Designing a minibinder against an HK97 gp10 family phage protein

The target is an HK97 gp10 family phage protein from Magnetovibrio blakemorei.

Target sequence: MTMHLQEIKMPFLKNLNIAAEEAPNQQSPFDKAKSSLLSNLTHQLASAKAMVAGEAYFVTKMQTVEENGVNVRKPVKRPIRHWYWRDSTGAVRIAVRVSNKRIELAKGMTDIVVGNDKELPAVIKQVIDAVNAGELDKVIEDAVKARKTLKKAS

Starting binder: SDEEEDEEEEDEMFDEIYEKLMEVYMKIVEKLAKNMSKAERIELEMAAYQIANAELDEIIEEYEALLAQQ

All structures and outcomes below are computed predictions, and none has been checked by experiment.

The first template is the starting binder, whose D15 grazes target K61, E19 lies against target R78 and P79 and pairs with the arginine, and D57 forms salt bridges with target R81 and R97. What does D15N+E19D+D57F do? Predicted binding is much weaker. The binder cannot be placed reliably, so its new contacts are unknown. Removing the acid that serves both R81 and R97 is a plausible cause, though the trial does not isolate it.

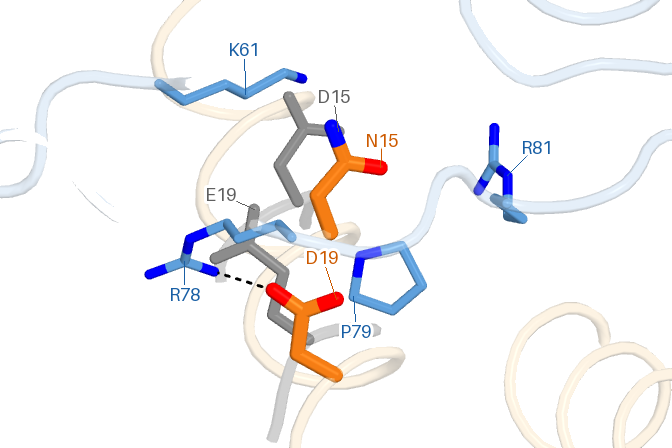
Binder changes E19D+D15N near target K61, R78, P79 and R81, with old side chains gray, new ones orange and target residues blue. The close-ups each come from a single predicted structure, whose polar contacts are dashed; only those that persist from model to model count as bonds in the text.

Binder E7 meets target R147 through packing, a salt bridge and a backbone hydrogen bond, while binder D11 pairs with R147 and hydrogen-bonds to target N100. How does E7W+D11Q fare? It scores below the template. W7 rests on target P29, V144 and R147, and Q11 keeps only the N100 bond. The added packing apparently cannot replace what the acids provide.

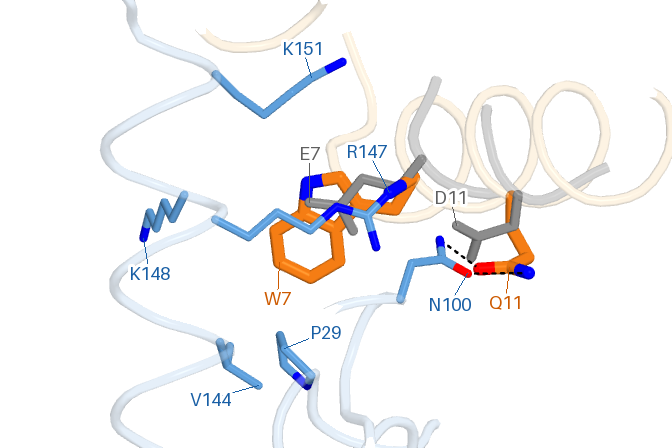
E7W+D11Q near target P29, N100, V144 and R147.

Binder E16 has no lasting contact, Y18 packs against target I80 and R81 and bonds to the I80 backbone, and E19 meets target R78 and P79. What follows from E16D+Y18F+E19V? Predicted binding is stronger, and this design becomes the template. D16 takes over the R78 salt bridge, V19 keeps the packing, and F18 reaches P79 as well as I80 and R81. Binder Y49 also gains P79. Fuller nonpolar cover of the proline, with the charge pairing preserved, may outweigh the lost hydrogen bond.

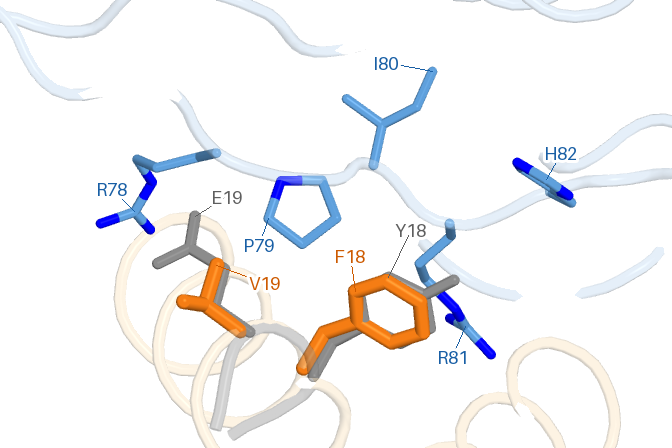
Y18F+E19V beside target R78, P79, I80 and R81.

Binder D11 engages target N100 and R147, E12 has no regular partner, and V19 sits on target R78 and P79. Where does D11H+E12L+V19I land? It scores far below the template. I19 packs as valine does and L12 stays free, but H11 only brushes N100, and binder E7 loses its backbone bond to R147. The loss of aspartate's polar contacts is the likeliest explanation.

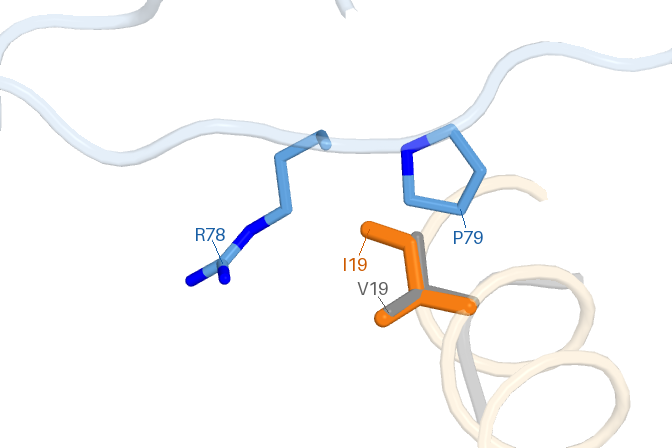
V19I beside target R78 and P79.

Binder F14 skims target N100, and D57 pairs with target R81 and R97. What is the effect of F14H+D57E? It is predicted to weaken binding greatly. Both new residues keep the old contacts, yet binder E10 loses its salt bridges to target R147 and K151, and binder E7 its bond to R147. A longer acid or a more polar ring might shift the helices, but the local contacts do not explain the drop.

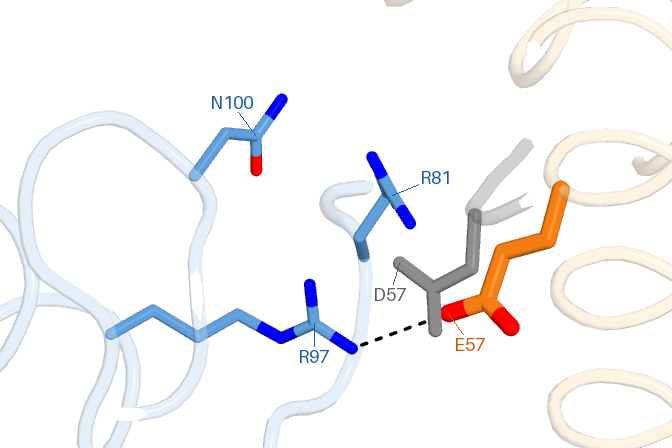
D57E with target R81, R97 and N100.

Binder K38 and A68 make only glancing contact with target G54 and L150, respectively. How does K38R+A68I compare? Predicted binding is essentially unchanged, and the template stays. R38 packs against G54 and bonds to its backbone, I68 leans on L150, and binder E12 pairs with target K61. Extra contacts at these sites seem to add little.

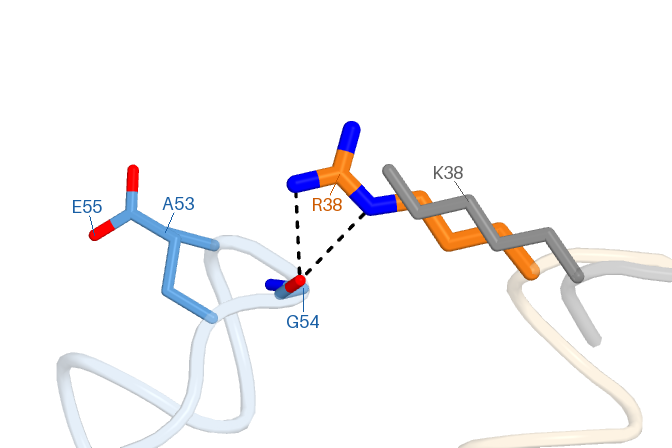
K38R near target A53, G54 and E55.

Binder D6 just reaches target K151, while E43 packs and pairs with target R86 but lies near the like-charged target D117. What happens with D6W+E43Q? The pair is computed to be unfavorable. W6 and binder E3 settle against K151, which no longer pairs with binder E10, and Q43 disengages. Binder E7 loses its bond to target R147, and binder M46 leaves target M51. With losses so scattered, either change could be responsible.

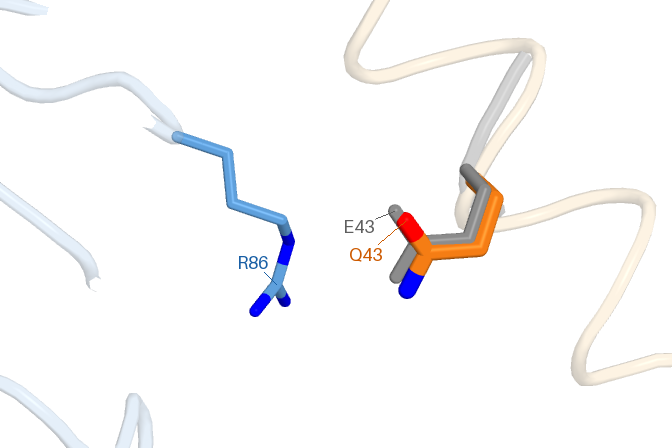
E43Q near target R86.

Binder E10 forms salt bridges with target R147 and K151, as E43 does with target R86. How does E10F+E43Y turn out? Predicted binding is much weaker. F10 only grazes R147, Y43 lies on R86 without a charge to offer, and binder E7 loses its backbone bond. Bulky neutral rings may suit these basic surroundings poorly, though their separate costs are unknown.

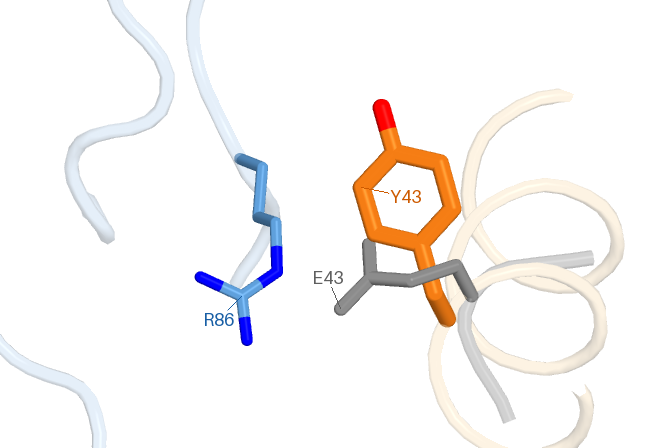
E43Y beside target R86.

Binder E3 brushes target K148, and E10 pairs with target R147 and K151. What does E3L+E10N bring? It is predicted to weaken binding. L3 packs against K151, while N10 finds no stable partner. The lost charge pairs may contribute, but so may the leucine, and the trial does not establish that position 10 needs an acid.

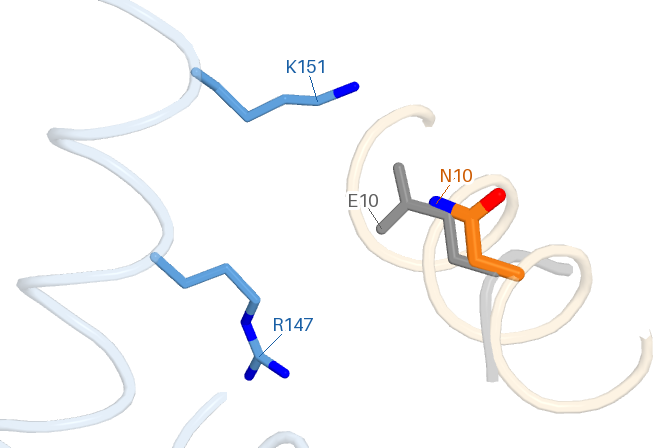
E10N with target R147 and K151.

Binder D11 bonds to target N100 and pairs with target R147, whereas E62 has no persistent contact. What comes of D11E+E62A? The design falls far below the template in predicted binding. A62 remains free, but E11 gives up both interactions, only skimming N100, and binder E7 loses its backbone bond. Since glutamate keeps the charge, side-chain length probably matters at position 11.

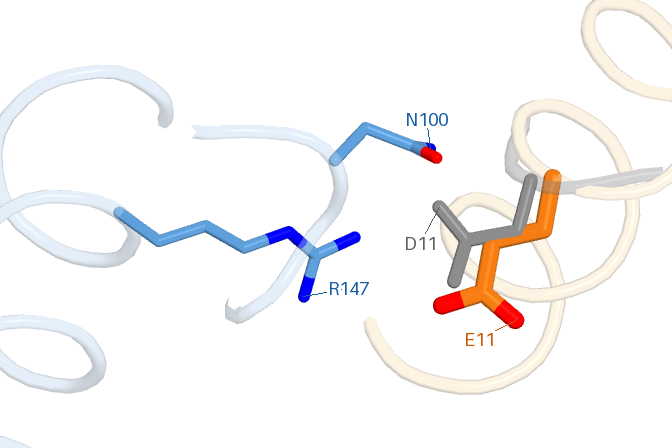
D11E near target N100 and R147.

Binder E4 lightly touches target P29 and K32, and Y49 rests on target P79 and H82. How does E4D+Y49I score? It is computed to be strongly unfavorable. D4 grazes K32, and I49 retains only H82. Binder F18 also leaves P79, and binder N53 loses its backbone bond to target R81. A shorter, branched side chain likely cannot sustain the packing that tyrosine supports around the proline.

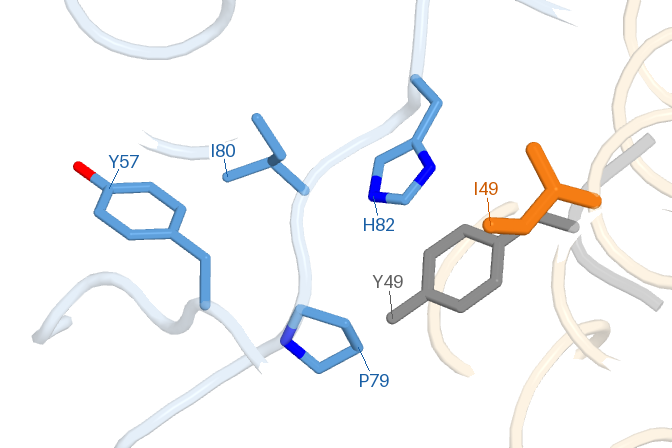
Y49I among target Y57, P79, I80 and H82.

Binder I42 lies against target G54, and N53 hydrogen-bonds to target R81 and the backbone of target H82. What results from I42F+N53S? It is predicted to strengthen binding, and both changes enter the template. F42 spreads across target M51, G54 and E55, while S53 keeps the R81 bonds and releases H82. Binder M46 moves from M51 to H82, and binder Q50 bonds to the backbone of target R86. Binder E43 leaves both R86 and the repelling target D117. The broad ring and small serine together may seat the second helix better.

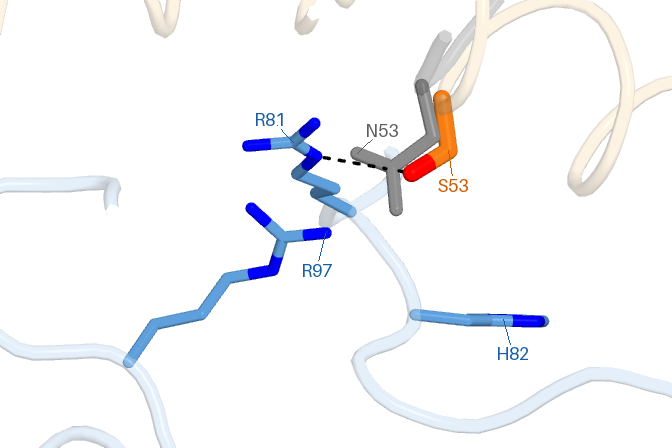
N53S with target R81, H82 and R97.

Binder D6 grazes target K151, I60 rests on target N100, and E64 packs against target K101 and L150, pairing with the lysine. What does D6T+I60V+E64D do? It scores level with the template and is not kept. T6 stays marginal, V60 adds K101, and D64 pairs with K101 and target R147 while touching L150. Binder F14 and E61 gain contacts, but binder E7 and D11 let go of R147, so gains and losses may cancel.

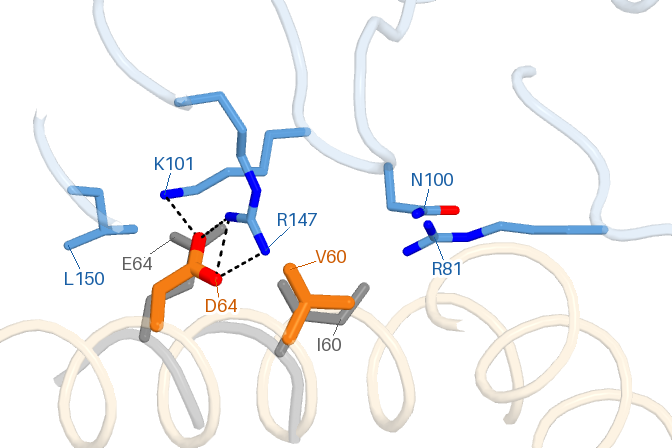
E64D+I60V near target N100, K101, R147 and L150.

Binder F14 skims target N100, F42 covers target M51, G54 and E55, and L56 leans on target R81. How does F14Y+F42H+L56F fare? Predicted binding is far weaker. Y14 and F56 keep the old contacts, but H42 holds only M51. Despite some gains elsewhere, binder D11 loses its N100 bond, and binder F18 and M46 leave target P79 and H82, respectively. The smaller, more polar histidine may be at fault, as may the added bulk at the other sites.

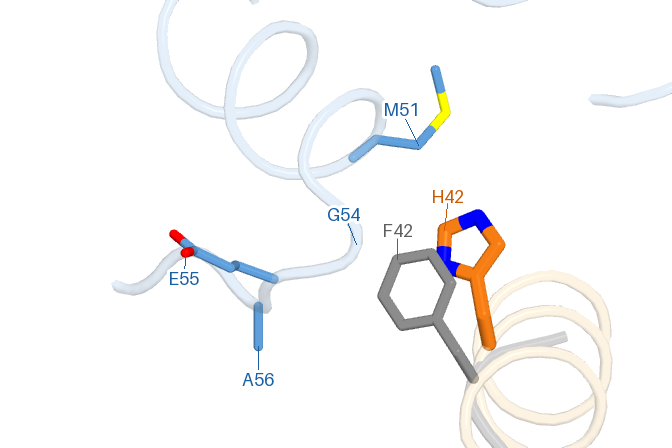
F42H beside target M51, G54, E55 and A56.

Binder F18, V19 and Y49 surround target P79 and together touch the target stretch from R78 to H82. What follows from F18L+V19L+Y49F? The set is computed to be highly unfavorable. L18 keeps only target R81, L19 only P79, and F49 only H82, while binder M22 slips off P79. All the replacements are hydrophobic, which suggests that this patch also demands a matching shape.

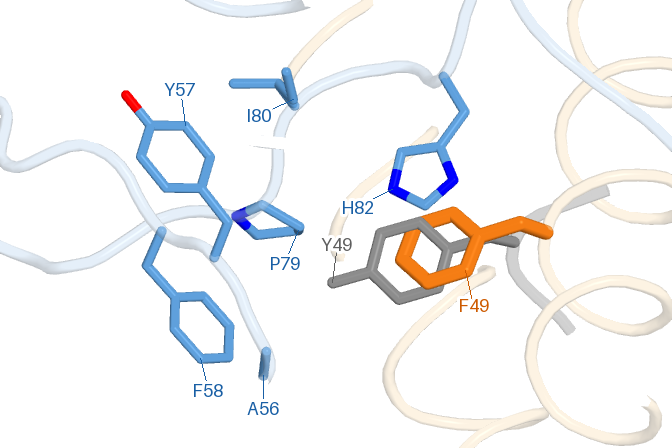
Y49F among target Y57, F58, P79 and H82.

In the current template, binder E4 packs and pairs with target K32, D6 brushes target K151, and I60 meets target N100. Where does E4D+D6T+I60V land? Predicted binding is about the same, so the template stands. D4 and T6 make only faint contact, V60 shifts to target K101, and binder F14 settles on N100. The K32 salt bridge appears dispensable.

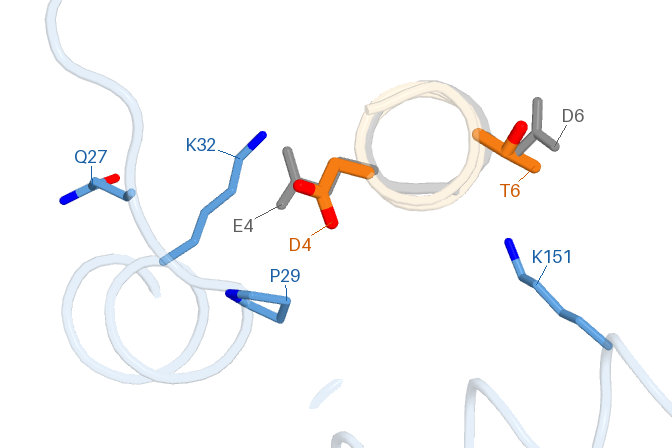
E4D+D6T with target Q27, P29, K32 and K151.

Binder D6 grazes target K151, F18 covers target P79, I80 and R81, and D57 pairs with target R81 and R97. What happens with D6E+F18T+D57K? It scores far below the template. The binder adopts a different pose, in which none of the new residues holds a contact. Removing the ring and placing a positive charge beside the arginines probably both undermine the original fit.

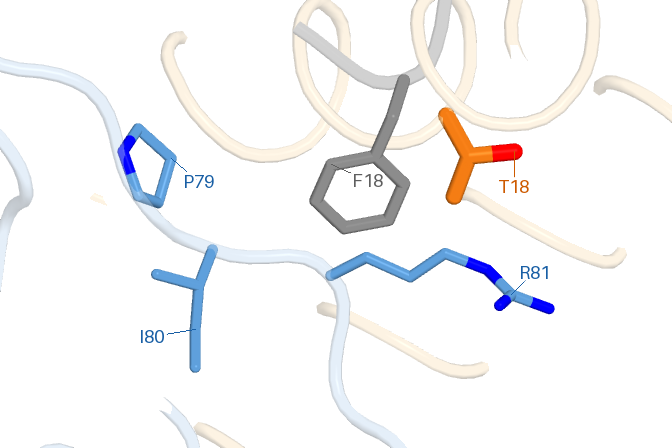
F18T near target P79, I80 and R81.

Binder D6 skims target K151, E10 pairs with target R147 and K151, and E64 engages target K101 and L150. What is the effect of D6A+E10Q+E64K? It is computed to be roughly neutral, and the template is retained. A6 stays marginal, Q10 disengages, and K64 lies against K101 despite their like charges. Binder E7 and D11 lose polar links to R147, and binder L67 leaves L150. The contacts do not explain this tolerance, which argues against blaming earlier drops on E10's salt bridges alone.

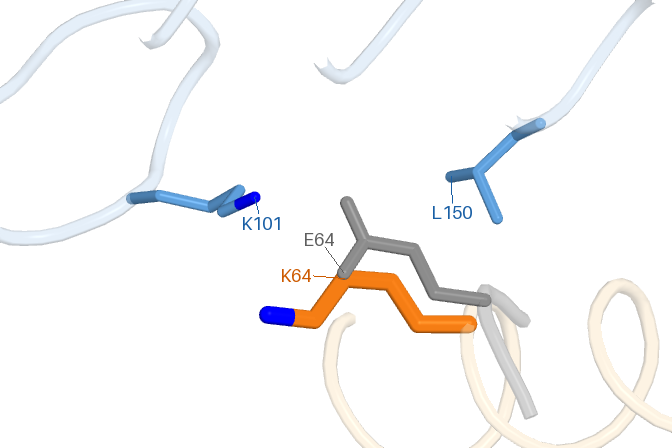
E64K beside target K101 and L150.

Binder Y25 has no lasting target contact, and L56 rests on target R81. How does Y25L+L56M compare? It scores about even with the template and is not adopted. L25 stays free and M56 packs against R81, so methionine seems an adequate stand-in for leucine. Binder E7 loses its backbone bond to target R147, again without evident cost.

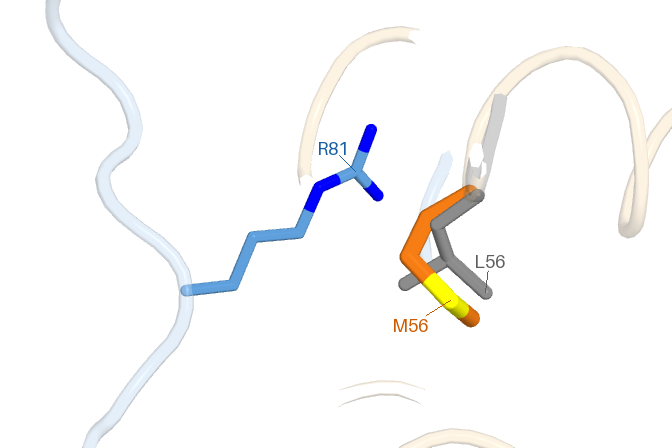
L56M beside target R81.

The best design overall carries E16D+Y18F+E19V+I42F+N53S. Its predicted binding is much stronger than that of the starting binder, and its interface is modelled with confidence.

Final binder: SDEEEDEEEEDEMFDDIFVKLMEVYMKIVEKLAKNMSKAERFELEMAAYQIASAELDEIIEEYEALLAQQ

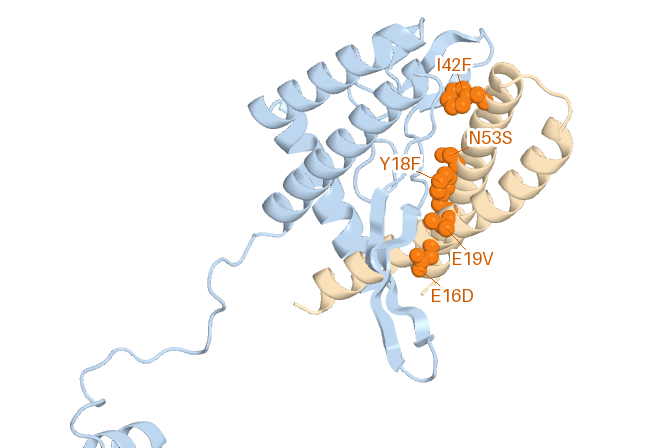
The final complex, with the target pale blue, the binder pale orange and side chains that differ from the start as orange spheres.

The predictions favor a binder that fits closely around the target stretch from R78 to H82. Aromatic F18 and Y49, with nonpolar V19 and M22, enclose target P79, while binder M46 covers H82 and leucine or methionine at binder position 56 lies on target R81. A broad nonpolar ring at binder position 42 suits target M51, G54 and E55, together with a small hydrogen-bonding serine at 53. Short acids are favored at binder position 11, facing target N100 and R147, at 57, facing target R81 and R97, and at 16, facing R78. Because changes come in groups, each individual preference is an inference.

The predictions disfavor designs that replace binder D11 or D57, even with glutamate, or that remove the rings at 18 and 49. They are more forgiving of losing the salt bridges of binder E4 and E64, give a mixed picture for E10, and show little reward for extra contacts from binder positions 38 and 68.